# Tuning a minibinder against a cyanobacterial DUF4864 protein

The target is a DUF4864 domain-containing protein from Cyanobacteriota.

Target sequence: MQITETDRASIRIAIERQLQAFRNDDAVGAFVFASPGIQQTFQNPENFMQMVKNYYQPVYRPRSVIFDDLAVVNGSLAQPVLLLGPDEIPVRALYLMEKQLDGTWRIHGCHLVPIENAFESE

Starting minibinder: LPAQFYKDVVKIVKDNGIDLKELQKIVLSQDYTASKAKKLAKEIYEKLKDTKQYKELKKKYGVENFEEEFINGITDLLFALFWEGSFNQ

The structures and changes in binding described here all come from computation, and none has been measured.

## 1. S86L

Ser86, on the binder's fifth helix, rests against target His108 and hydrogen-bonds to its backbone. The first swap makes it leucine.

Predicted affinity rises over the starting design, so this variant becomes the reference, the best design so far. Leu86 gives up the hydrogen bond but stays against His108 and also reaches target Ile38. A somewhat longer side chain probably fills this space better.

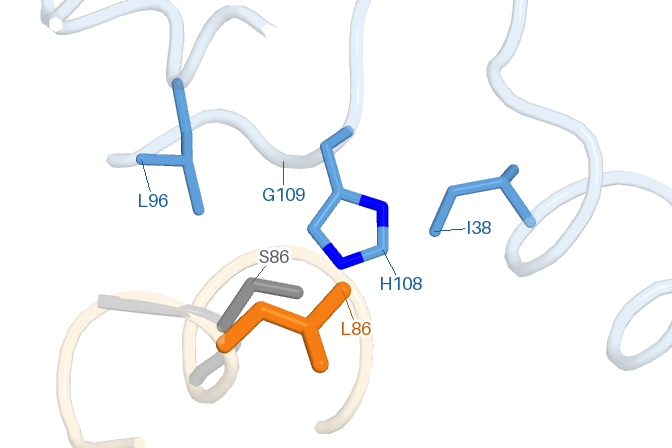
S86L near target Ile38, Leu96, His108 and Gly109, with the old side chain in gray, the new one in orange and target residues in blue. These views use one predicted model apiece and draw its polar contacts as dashes; the description keeps to bonds found in a majority of the models.

## 2. Y6A

In the binder's first helix, Tyr6 lies against target Asn54 and Tyr55 and hydrogen-bonds to Asn54. Here it is trimmed to alanine.

The variant ranks far lower than the reference. Ala6 still touches both target residues, but its hydrogen bond is gone, as is one between binder Asp76 and target Gln50. A methyl group seems a poor substitute for tyrosine's broad ring and polar tip.

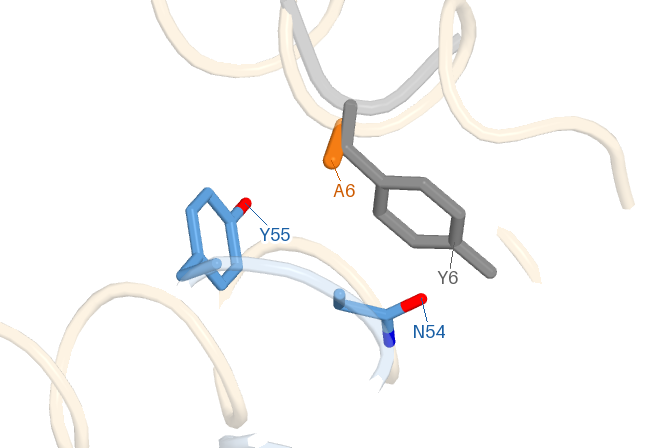
Y6A beside target Asn54 and Tyr55.

## 3. W83G

This swap removes the side chain of binder Trp83, which sits among target Ile38, Phe48, Met51, Tyr56, Gly109 and Cys110. The backbones of Trp83 and Cys110 also share a hydrogen bond.

Computed binding goes down sharply, and the binder can no longer be placed reliably on the target. Glycine likely leaves a largely hydrophobic pocket empty, and its flexibility may also loosen the fifth helix.

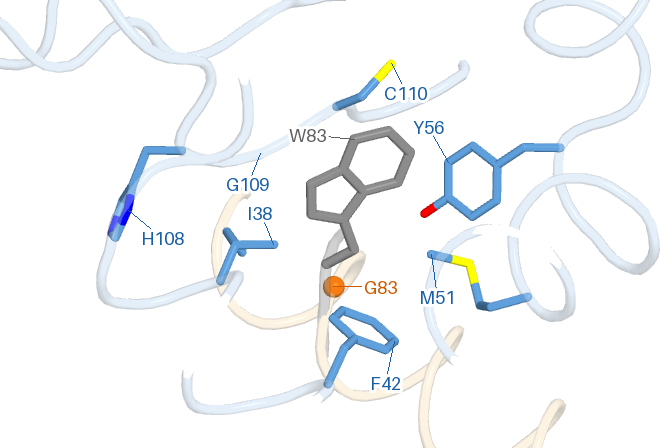
W83G among target Ile38, Phe42, Met51, Tyr56 and Cys110.

## 4. F87I

One helical turn along, binder Phe87 contacts target Val73, Ala78, Leu94, Tyr95, Leu96, Cys110 and His111, all on strands, while its backbone hydrogen-bonds to target Asn74. Isoleucine takes its place.

The variant comes out far behind in the prediction, with no trustworthy binding arrangement. Isoleucine is hydrophobic too, but its shorter, branched shape probably cannot cover the strands as a flat ring does.

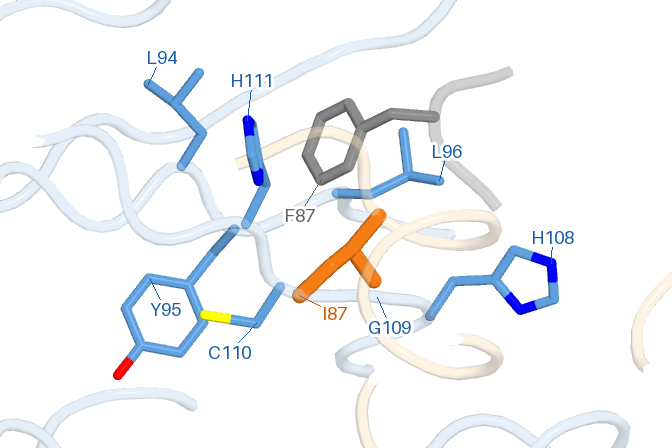
F87I laid onto the earlier design's pose, near target Leu94, Tyr95, Leu96, Cys110 and His111.

## 5. F79I

Phe79, also on the binder's fifth helix, meets the target's helices at Phe42, Asn47 and Met51. It too is changed to isoleucine.

Predicted affinity falls steeply, and the modelled complex is too uncertain to show new contacts. Isoleucine branches at the beta carbon, right beside the backbone, which may make it awkward in a helix pressed against its partner.

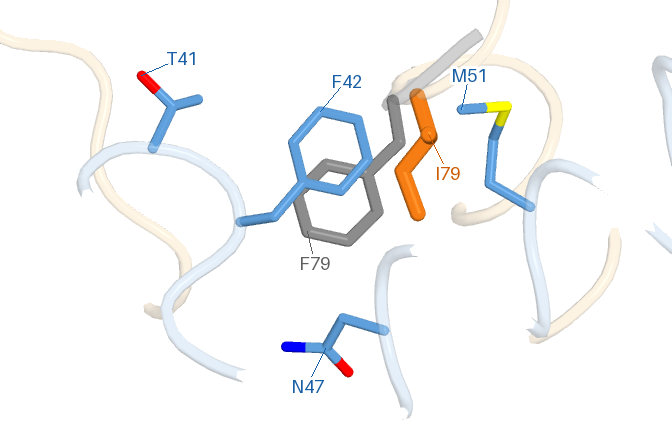
F79I laid onto the earlier design's pose, with target Thr41, Phe42, Asn47 and Met51.

## 6. L77I

Binder Leu77 leans on target Tyr55 from the same helix. Swapping it for isoleucine keeps the size and moves the branch point.

This is expected to hurt a great deal. Ile77 still touches Tyr55, but binder Ala80 no longer does. Backbone hydrogen bonds appear between binder Tyr6 and target Tyr55, and between binder Ser35 and target Gln43. Beta branching may disturb the helix, though these contacts do not explain so large a loss.

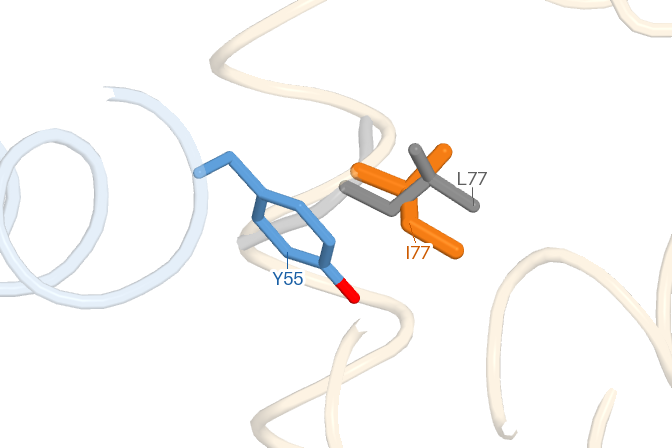
L77I next to target Tyr55.

## 7. Y32F

Tyr32 sits in a binder loop and makes no consistent contact with the target in the reference. Changing it to phenylalanine removes only the hydroxyl.

The variant ranks higher, and Y32F joins S86L in the reference. Phe32 settles against target Thr41, while binder Asp76 loses its hydrogen bond to target Gln50. Without a hydroxyl that needs water or a partner, the ring may lie more easily against the threonine.

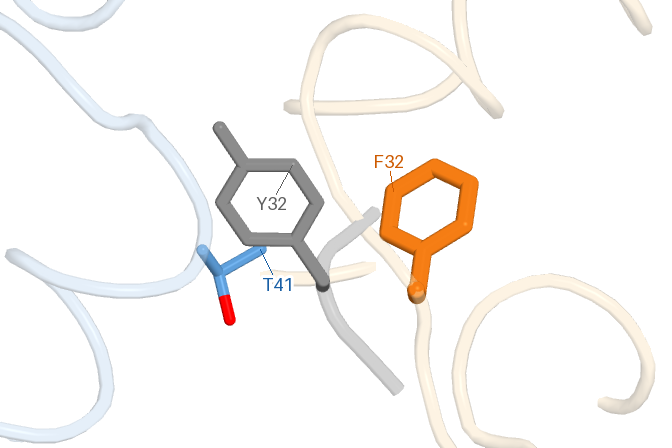
Y32F beside target Thr41, with the old binder laid onto the new pose.

## 8. D76P

Back on the fifth helix, binder Asp76 touches target Gln50, Met51 and Tyr55 and hydrogen-bonds to Asn54. This variant puts proline there.

Computed binding goes down. Pro76 stays against Gln50, Met51 and Tyr55, and binder Ala80 gains contact with target Tyr56, but neither Pro76 nor binder Tyr6 hydrogen-bonds to Asn54. Losing that polar network is the likely cost, perhaps along with the strain proline puts on a helix.

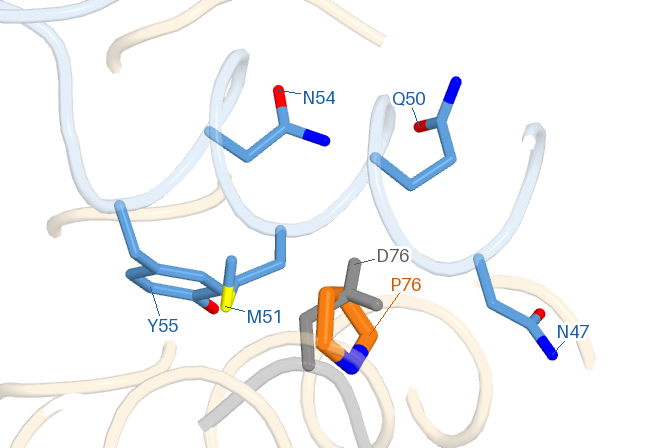
D76P with target Gln50, Met51, Asn54 and Tyr55.

## 9. L86N

Binder Leu86, which lies against target Ile38 and His108, is exchanged for asparagine, a polar residue of similar size.

Predicted affinity holds about steady, so the reference keeps leucine. Asn86 lets go of Ile38 but still touches His108 and hydrogen-bonds to its backbone. At this size, a polar interaction can apparently make up for a hydrophobic one.

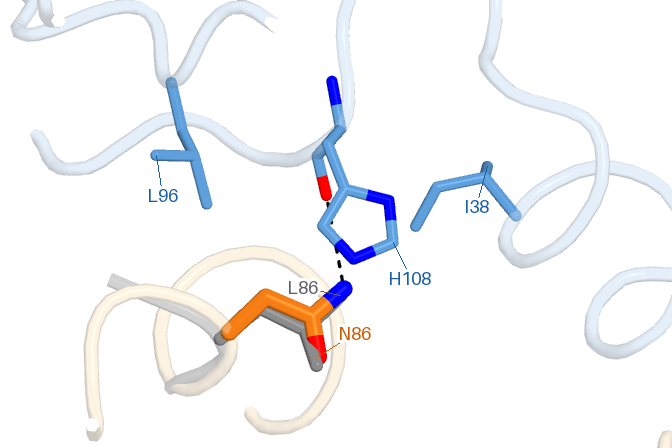
L86N near target Ile38, Leu96 and His108.

## 10. F87Y

In the current reference, binder Phe87 nestles against target Val73, Leu94, Tyr95, Leu96 and His111. Tyrosine adds a hydroxyl to the tip of its ring.

The variant ranks much lower, and the prediction finds no dependable way to seat it. The hydroxyl may crowd this mostly nonpolar site or be buried without a partner. Together with F87I, this suggests that both shape and polarity matter here.

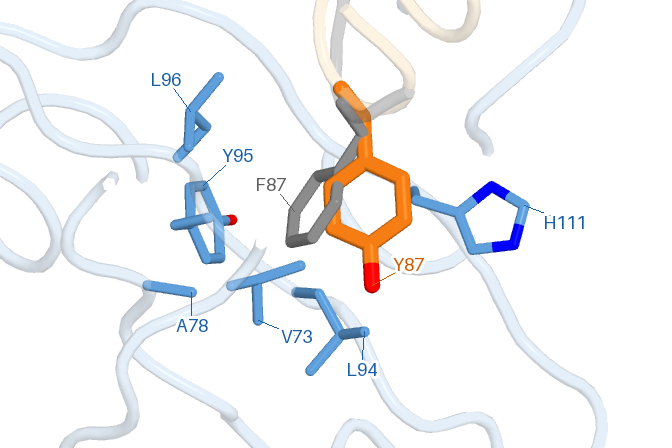
F87Y among target Val73, Ala78, Leu94, Tyr95, Leu96 and His111.

## 11. L86Y

Tyrosine now replaces binder Leu86, bringing an aromatic ring to the position that touches target Ile38 and His108.

Computed binding drops far below that of the reference. Tyr86 keeps no lasting contact with the target. Since leucine and asparagine both fit, the likely problem is the bulk of the rigid ring.

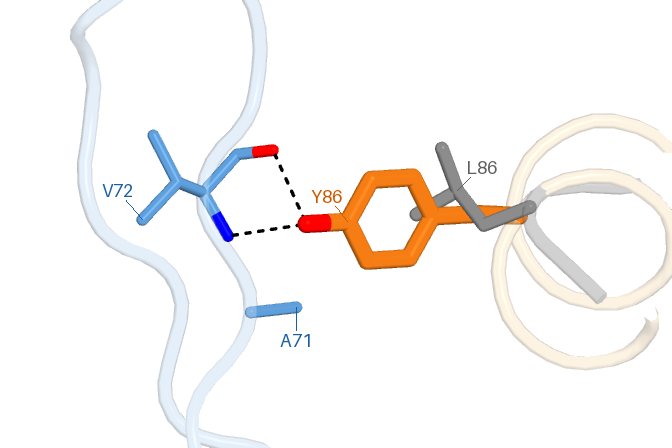
L86Y with target Ala71 and Val72, the old binder laid onto the new pose.

## 12. A80V

Binder Ala80 faces target Met51 and Tyr55 from the fifth helix. Valine enlarges it by two methyl groups.

The swap is expected to hurt. Val80 keeps those neighbors and adds target Tyr56, and a backbone hydrogen bond links binder Ser35 to target Gln43. Binder Trp83 picks up target Ile107 and His108 but loses its backbone bond to Cys110. Binder Phe82 also parts from target Ile38, and binder Phe87 from target Val73. The extra bulk seems to nudge the helix out of its seat.

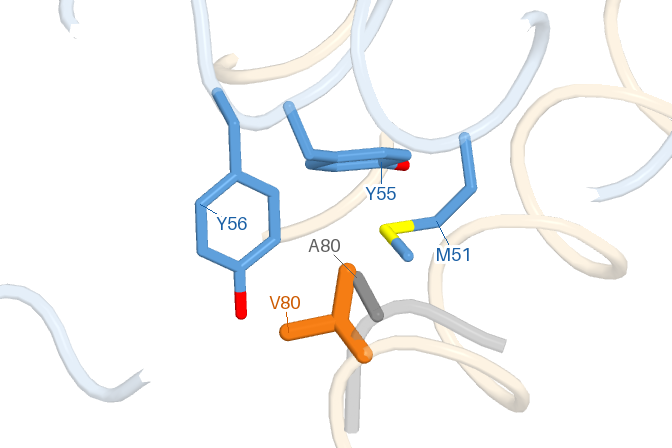
A80V facing target Met51, Tyr55 and Tyr56.

## 13. N88Y

Near the binder's C-terminus, Asn88 only grazes target Asn74. This variant makes it tyrosine.

The prediction puts it roughly level with the reference, and the swap is not kept. Tyr88 just brushes target Asn74 and His111. This position is probably too peripheral for the larger side chain to matter much.

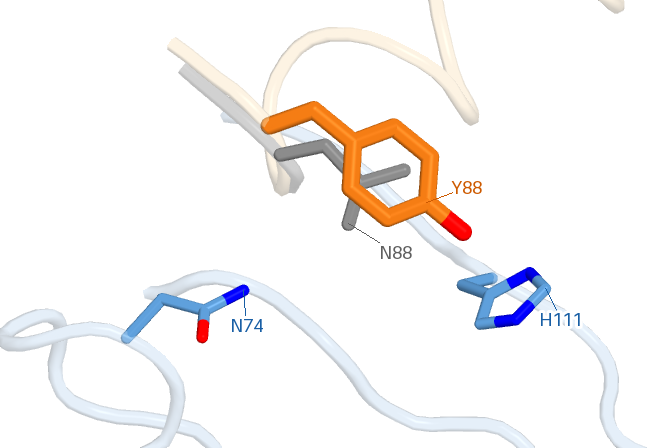
N88Y near target Asn74 and His111.

## 14. D76Y

Binder Asp76, with its hydrogen bond to target Asn54 and its contacts with Gln50, Met51 and Tyr55, is changed this time to tyrosine.

Predicted affinity falls. Tyr76 touches Gln50 and Tyr55 but loses Met51 and the bond to Asn54. As with proline, binder Tyr6 also loses its bond to Asn54, while binder Ala80 reaches target Tyr56. Seeing the same pattern from such different residues suggests that aspartate helps organize this polar patch.

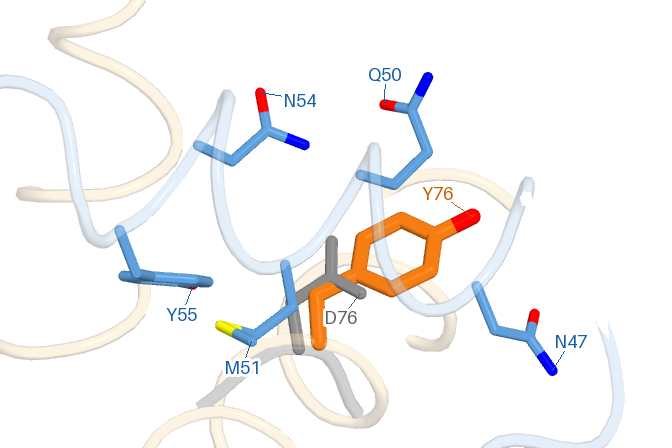
D76Y alongside target Gln50, Met51, Asn54 and Tyr55.

## 15. F79L

Binder Phe79 contacts target Thr41, Phe42, Asn47 and Met51 in the reference. Here it becomes leucine.

The variant comes out ahead in the prediction and is the new reference. Leu79 retains Phe42 and Met51, binder Ala34 now meets target Phe42 and Asn47, and binder Thr33 reaches target Gln43. The smaller side chain may let this neighboring stretch of the binder draw closer. Leucine branches farther from the backbone than isoleucine does, which could explain their opposite results.

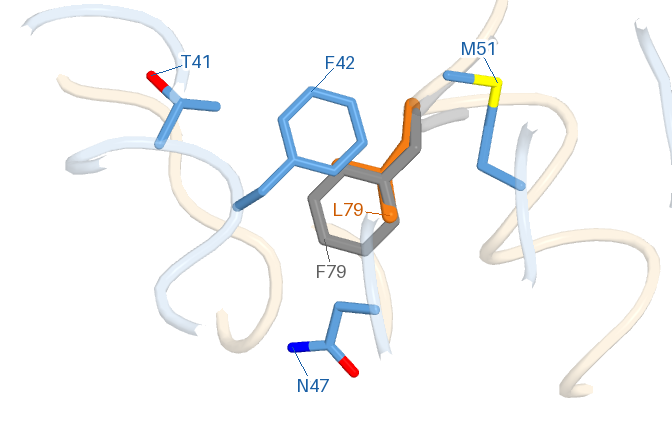
F79L with target Thr41, Phe42, Asn47 and Met51.

## 16. T33Q

Thr33, in the binder loop beside Phe32, rests on target Gln43. Glutamine gives it a longer side chain ending in an amide.

The variant ranks lower, so threonine stays. Gln33 touches Gln43 and hydrogen-bonds to it, but binder Ser35 loses a hydrogen bond to that same residue. Farther off, binder Phe87 gains target Ala78 and binder Trp83 loses target Val52. The new bond may simply displace an existing one while tying down a more flexible side chain.

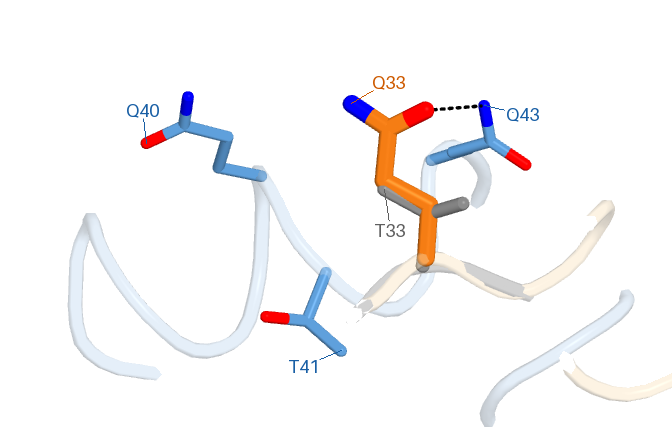
T33Q near target Gln40, Thr41 and Gln43.

## What this target wants from a binder

The best design overall carries S86L, Y32F and F79L, and its predicted affinity is far above that of the start.

Final minibinder: LPAQFYKDVVKIVKDNGIDLKELQKIVLSQDFTASKAKKLAKEIYEKLKDTKQYKELKKKYGVENFEEEFINGITDLLLALFWEGLFNQ

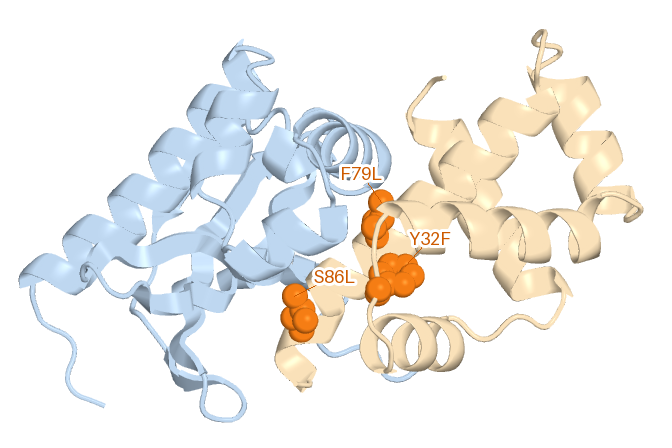
The final complex, with the target in pale blue, the binder in pale orange and the side chains that differ from the start as orange spheres.

The predictions favor an interface built on the binder's fifth helix. Trp83 fills a pocket between the target's helices and strands, and Phe87 covers the strands around target Leu94 and Leu96. Nearby, the preferred binder residues are leucine at 77 and 79, a small alanine at 80, and a medium-sized leucine or asparagine at 86.

Around that core, the predictions favor keeping binder Tyr6 and Asp76 as hydrogen-bond partners for target Asn54. The binder loop does best with Phe32 beside target Thr41 and Thr33 beside target Gln43. Binder position 88 accepts either asparagine or tyrosine.

The binder swaps expected to hurt are those that strip the rings from 6 or 83, put beta-branched residues at 77, 79, 80 or 87, introduce tyrosine at 86 or 87, or break the polar network at 76. An added contact is worth weighing against what it displaces: Val80 and Gln33 each gain one, yet computed binding goes down.